Engineer: The target is an Lrp/AsnC family transcriptional regulator from Antarcticimicrobium: MSTCVFIQIRCKPGTTYQVAEHIALREIHSELYSTSGEYDLLMKLYIPKDADVGKYINDHLLDIDGIERSLTTMTYNAF
The starting minibinder is: MRYRRRVKASTKDEVKRKIYEFAREVGRRFGLELESMTVFFLRSGDIAVAPAHLRDPDGNRWHAIFRWDKEKKEVELRRLFEE

Modelled complex:
């Protein structure tokens, strides 16, 4: 039982692939892409339904060196 | 419960094949069909992490993460849960 969440991540210049590697080593992502635009990475992940989403993201993601900003999009249903 | 298998592999193609074979075997044990898997080679090829999507007979979607470790010569199921 999980909540599907999308996170866009903006990285310091030149660090995008290093950040992506650190994310992958945490074994938390379902999908991870480099993207154009204001953000550099798009991640899809599943968070336990009974977890505090903000705490979960903070504990597993936001202390990675190179992340400047993140934007979390919660989902409620898939079609 | 932890599932792991000793694996001998010398090339990235062999590693991918061994992870895929293991993922299919684990899927069958849980009644799941492997639909897709992406393999990420990390730490200069010493680690591979492979998120996978699987489906049960009712059409429900499942997610798994497999990890291969060159030093341990193992592939392991790290996570398995319904999406």
């Amino acid at each position: 039982m999980s909540t599907c969440v999308f996170i866009q991540i903006r990285c310091k210049p030149g660090t995008t692939y290093q950040v992506a590697e650190h994310i992958a080593l945490r074994e938390i992502h379902s999908e991870l892409y480099s993207t154009s635009g204001e953000y550099d990475l798009l991640m899809k992940l599943y968070i336990p339904k009974d977890a505090d989403v903000g705490k979960y993201i903070n504990d597993h993601l936001l202390d990675i060196d190179g992340i400047e900003r993140s934007l979390t999009t919660m989902t409620y249903n898939a079609f | 419960m932890r599932y792991r298998r000793r694996v001998k592999a010398s090339t990235k193609d062999e590693v991918k094949r061994k992870i895929y074979e293991f993922a299919r075997e684990v899927g069958r044990r849980f009644g799941l069909e492997l639909e897709s898997m992406t393999v990420f080679f990390l730490r200069s090829g010493d680690i591979a992490v492979a998120p996978a999507h699987l489906r049960d007979p009712d059409g429900n979607r499942w997610h798994a993460i497999f990890r291969w470790d060159k030093e341990k010569k193992e592939v392991e199921l790290r996570r398995l849960f319904e999406e």

Analyst: Every structure and effect discussed here is computed, and none comes from a binding experiment.

Engineer: What does R78Y+F81M+E83R do to the binder?

Analyst: It is predicted to bind far more weakly. In the parent, R78 on strand 5 forms a salt bridge with target E27, while F81 and loop residue E83 lean against target Y46, E83 also hydrogen bonding to it. The mutant has no reliable placement, and no single change can be blamed.

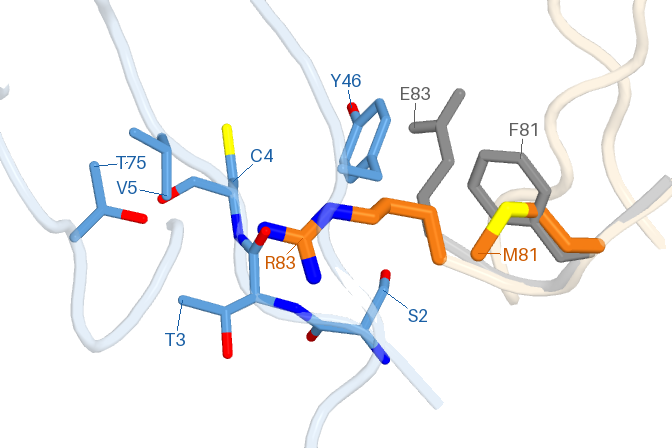
E83R and F81M, overlaid on the parent's pose near target S2 and Y46, with old side chains gray, new ones orange and target residues blue. The close-ups each come from a single predicted structure, whose polar contacts are dashed; the text goes by what most predictions agree on, which may be fewer bonds.

Engineer: And F40W+R67M+R78Y+F81Y?

Analyst: This is expected to reduce affinity sharply. Binder F40 has no steady contact to lose, but R67 on strand 4 and R78 both pair with target E27. Removing both charges may be why the docking becomes uncertain, though F81's contact with target Y46 is also at stake.

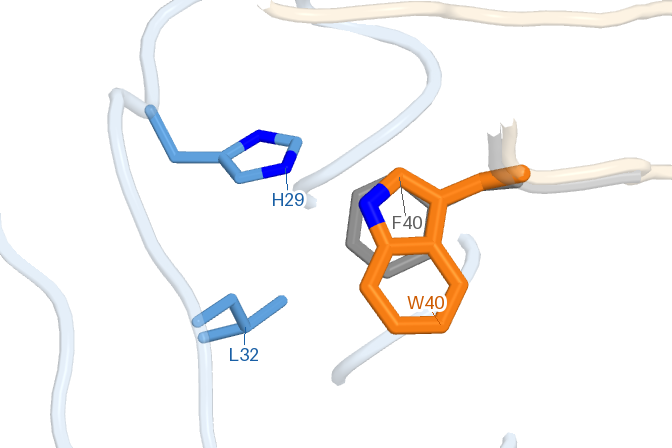
F40W, overlaid on the parent's pose near target H29 and L32.

Engineer: What about R78N alone?

Analyst: It is predicted to be very harmful. Asparagine is short and neutral, so it cannot replace the salt bridge to target E27. The model no longer settles on a pose, which suggests that R78 is an anchor.

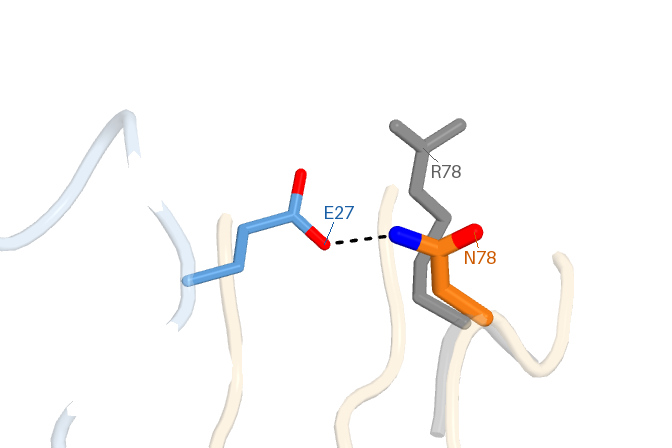
R78N beside target E27.

Engineer: Next door, R79L?

Analyst: The mutant is predicted to bind much worse. Binder R79 donates a hydrogen bond to the backbone of target E27, which a leucine side chain cannot do. That loss may explain why no dependable complex emerges.

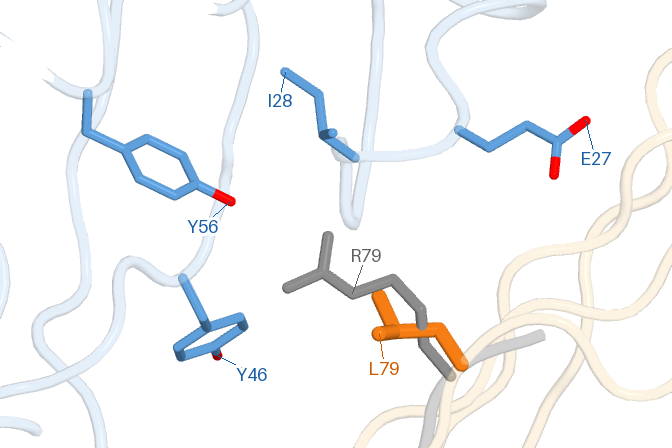
R79L with target E27, I28, Y46 and Y56.

Engineer: How does F81L fare?

Analyst: It is predicted to bind far more tightly, and becomes the parent. Leucine keeps the contact with target Y46 and adds target S2, while binder R79 moves its hydrogen bond from the backbone of E27 to that of Y46. The smaller side chain may let strand 5 sit more comfortably.

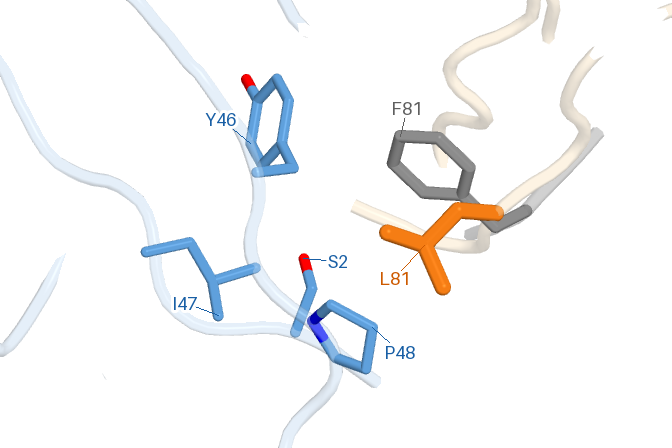
F81L among target S2, Y46 and P48.

Engineer: Then H63L?

Analyst: That is far inferior by the score. H63, on the binder's strand 4, rests against target S30 and Y46, and with leucine the binding mode is unclear. A flat ring with some polarity probably suits this spot better.

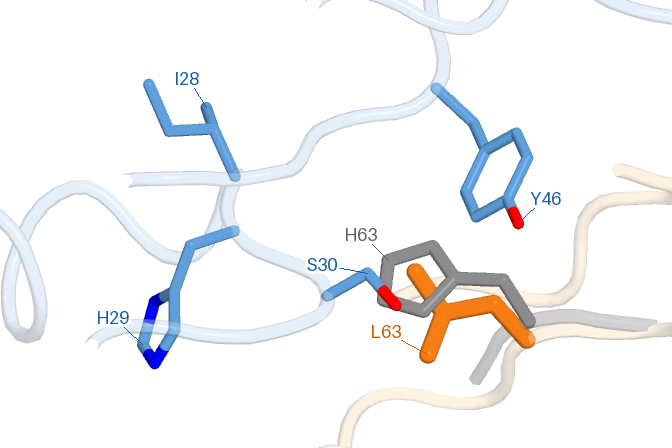
H63L, overlaid on the parent's pose near target S30 and Y46.

Engineer: What happens with L42F+L81I+E83I?

Analyst: Affinity is expected to fall steeply. Binder F42, in a loop, touches the same target helix residues as leucine: E21, A24 and L25. I81 trades target Y46 for P48, and I83 touches Y46 without the hydrogen bond. Binder F40 and P51 also lose target H29, and R43 loses L25.

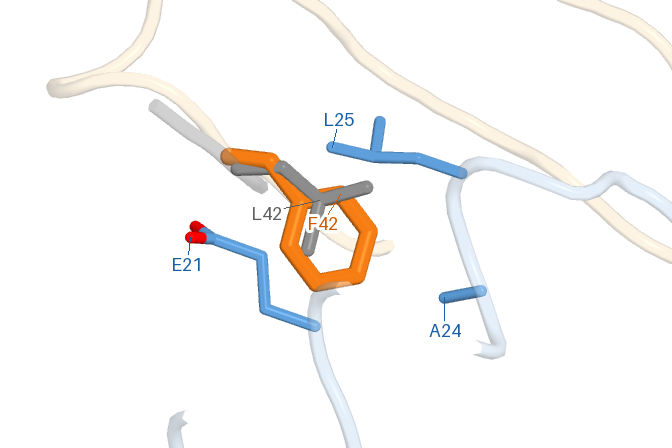
L42F, from the triple mutant, against target E21, A24 and L25.

Engineer: And L42F by itself?

Analyst: It is predicted to be very harmful. The ring gains no new partner, and binder F40, P51 and R43 lose the same contacts as before. Its bulk seems to displace its neighbors in this parent.

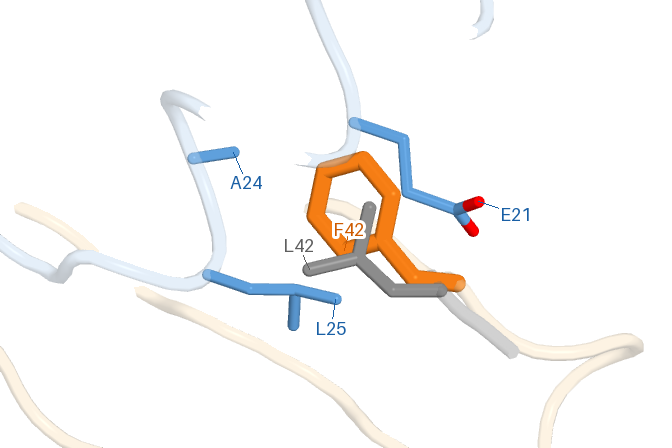
L42F alone against target E21, A24 and L25.

Engineer: What does E82F do?

Analyst: It is predicted to be harmless but no real gain, so the parent stays. Either side chain touches target M1, and the hydrogen bond to target S2 uses the binder's backbone, which may explain the tolerance. A few other contacts come and go.

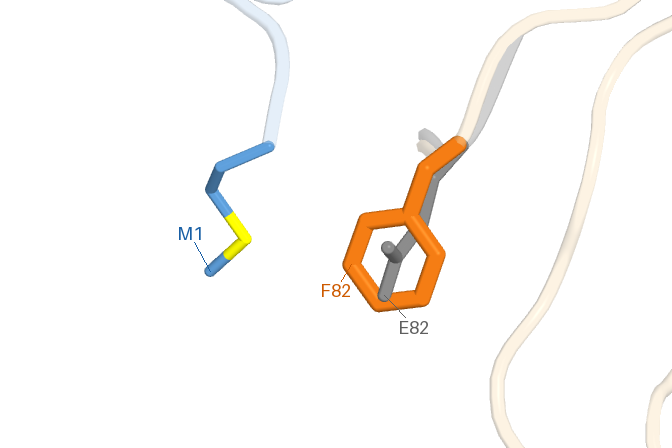
E82F beside target M1.

Engineer: How about L42F+P51N+H53R+H63Y?

Analyst: This mutant is predicted to bind better, and all four changes are carried forward. On strand 3, N51 hydrogen bonds to the backbone of target H29, which proline cannot do. R53 replaces histidine's hydrogen bonds to target S30 and E31 with a salt bridge to E31, despite the like charge of target K44 nearby. Y63 and F42 keep their predecessors' partners, while binder F40 leaves H29 for target Y17, A20 and E21. The credit cannot be divided, but the cost of L42F is evidently offset or avoided in this company.

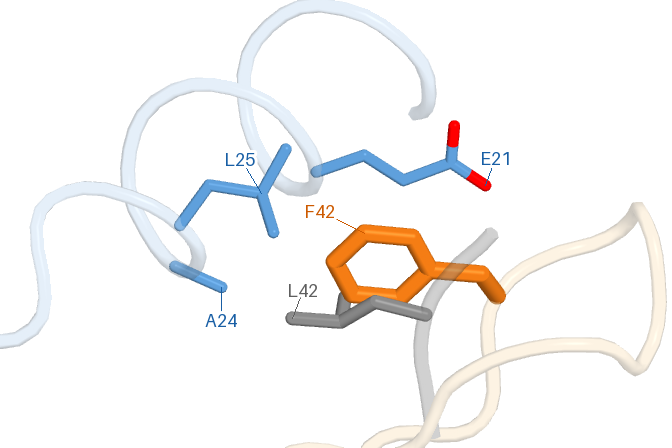
L42F, from the quadruple mutant, with target E21, A24 and L25.

Engineer: Next is R43L+R53Y+R79L.

Analyst: It is expected to reduce affinity greatly, and its position on the target is unresolved. In the parent, R43 touches target Y17, R53 pairs with target E31, and R79 now meets target I28 and hydrogen bonds to Y56. The new side chains cannot supply that salt bridge or R79's hydrogen bond, though their separate costs are unknown.

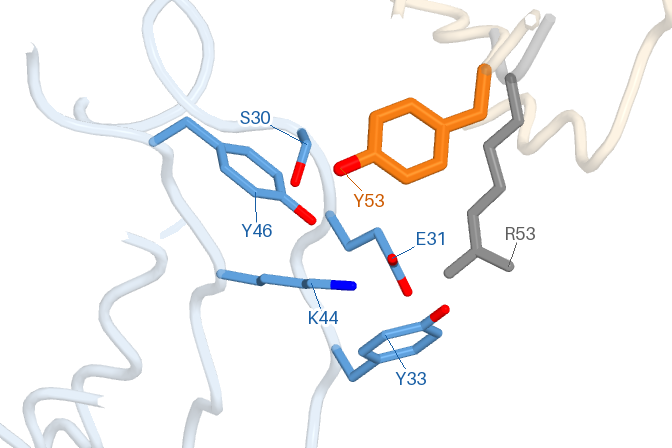
R53Y, overlaid on the parent's pose near target E31 and K44.

Engineer: And R43T+R67V+R78A?

Analyst: By the score it is far inferior, with no trustworthy pose. Both salt bridges to target E27 are removed, along with R67's hydrogen bond to the backbone of target L25. This fits the result for R78N, although shortening binder R43 may contribute.

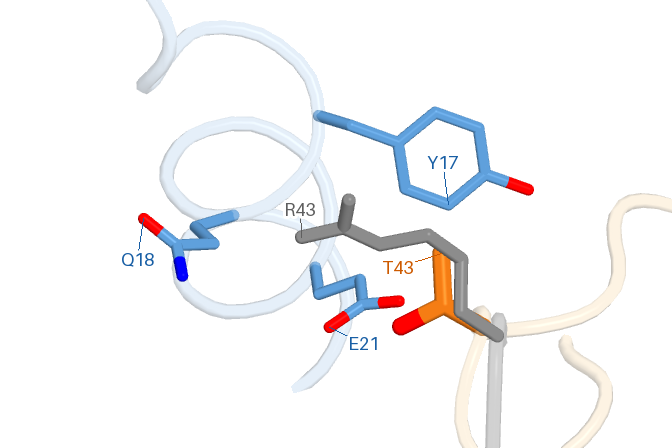
R43T, overlaid on the parent's pose near target Y17 and E21.

Engineer: What comes of T38Q+F41I+N51S?

Analyst: It is expected to enhance affinity, and becomes the parent. On strand 2, T38 makes no steady contact, whereas the longer Q38 reaches target E31 and hydrogen bonds to the backbone of L32. I41 preserves a main-chain bond to target Y17, and S51 bonds to the backbones of both target H29 and S30. Binder Y63 adds a bond to the I28 backbone and F40 reaches L32, while R79 lets go of I28 and Y56. The added backbone bonds plausibly help, but no change is isolated.

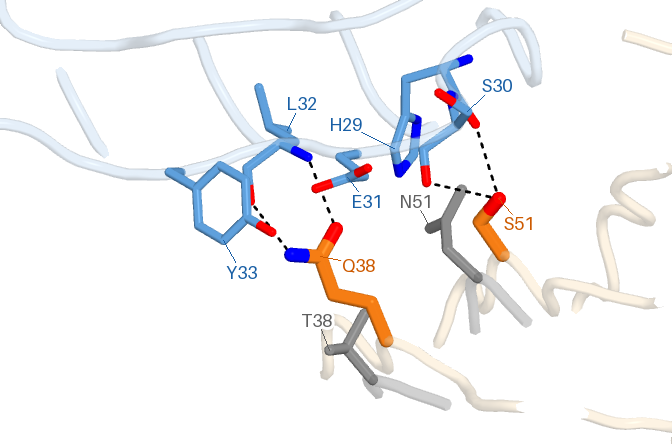
N51S and T38Q along target H29, S30, E31 and L32.

Engineer: What about F42K+I47L+Y63F+R78Q?

Analyst: It is predicted to bind much more weakly. K42 keeps target E21 but gives up the nonpolar A24 and L25. F63 lacks the hydroxyl that bonds to the target's I28 backbone and loses H29, while Q78 touches target E27 without a salt bridge. Position 47 only grazes target L25 either way, so the other three are likelier causes.

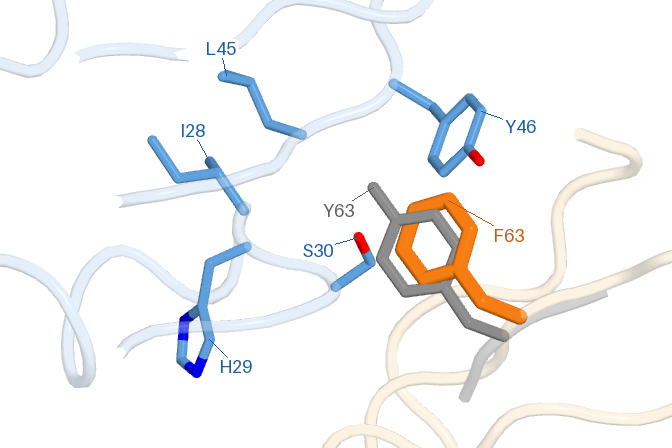
Y63F with target I28, H29, S30 and Y46.

Engineer: And Q38Y?

Analyst: This is predicted to be very harmful. Tyrosine makes no lasting contact, so glutamine's hold on target E31 and the L32 backbone disappears. Binder F40 also loses L32, and S51 loses its bond to target H29. A slim, flexible amide seems to fit where a rigid ring does not.

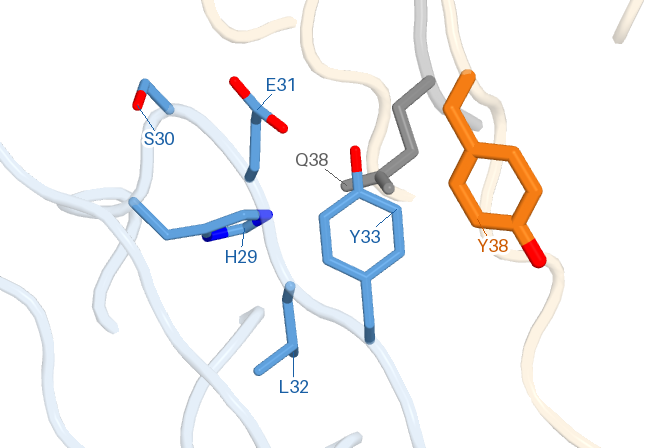
Q38Y near target H29, E31 and L32.

Engineer: How does R53L+R67Q+E83W do?

Analyst: It is predicted to bind far worse, and no convincing pose remains. The changes remove salt bridges to target E31 and E27 and replace the glutamate that hydrogen bonds to target Y46. Any of these could matter.

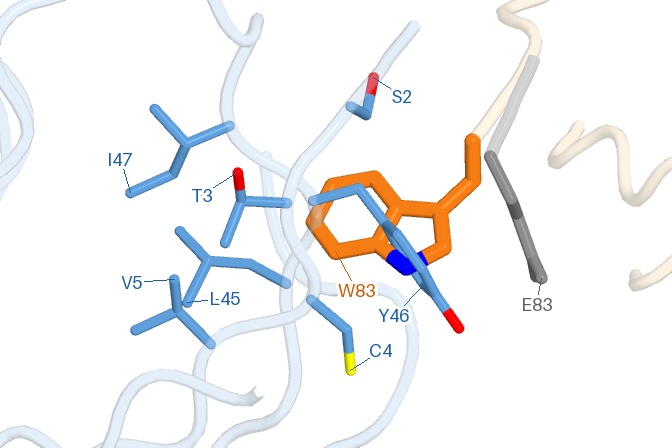
E83W, overlaid on the parent's pose near target S2 and Y46.

Engineer: What does F40G do?

Analyst: It is expected to reduce affinity. Binder F40 now lies across target Y17, A20, E21, A24 and L32, and glycine has no side chain to cover that patch. Binder F42 also loses target L25 and R43 loses Y17, and new contacts from Q38 to Y33 and F42 to A20 apparently fall short of compensating.

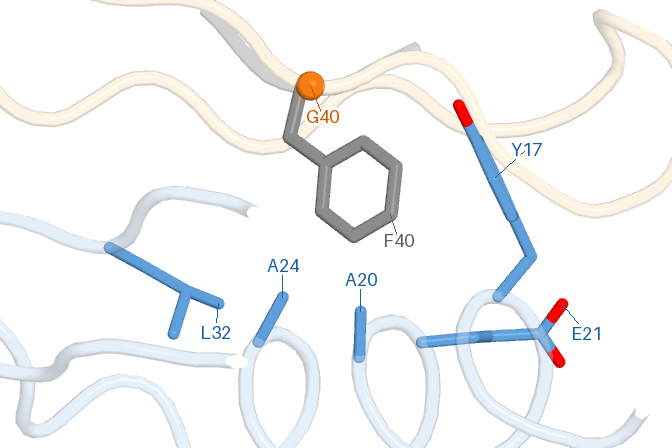
F40G with target Y17, A20, E21, A24 and L32.

Engineer: Which design is best overall?

Analyst: The one carrying T38Q+F41I+L42F+P51S+H53R+H63Y+F81L. It is predicted to bind far better than the start, with a confidently modelled interface: MRYRRRVKASTKDEVKRKIYEFAREVGRRFGLELESMQVFIFRSGDIAVASARLRDPDGNRWYAIFRWDKEKKEVELRRLLEE

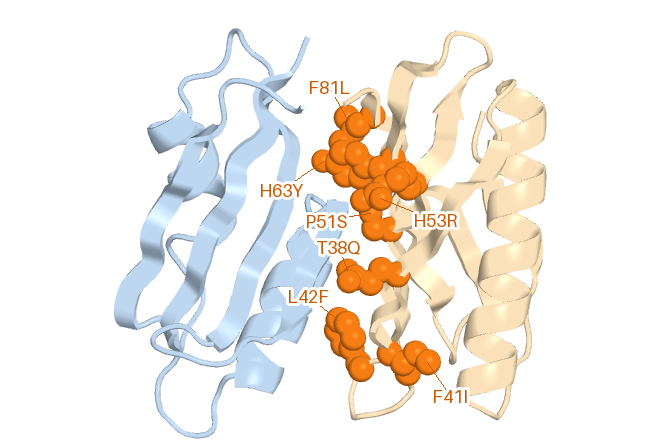
The final complex, with the target pale blue, the binder pale orange and the side chains that differ from the start as orange spheres.

Engineer: So what does this target want from a binder?

Analyst: The predictions favor arginines at binder positions 67 and 78 around target E27, with others at 79 and, facing target E31, at 53. The evidence is most direct for 78 and 79. They favor nonpolar cover of the target helix from Y17 to L25, supplied by F40 and F42, although F42 succeeds only alongside other changes. Binder Y63, S51 and Q38 provide hydrogen bonds to the target backbone from I28 to L32, and E83 provides one to Y46. Leucine is preferred to phenylalanine at 81, while 82 tolerates either glutamate or phenylalanine. The predictions argue against neutralizing the arginines near E27, stripping the ring from 40, or placing leucine at 63 or tyrosine at 38.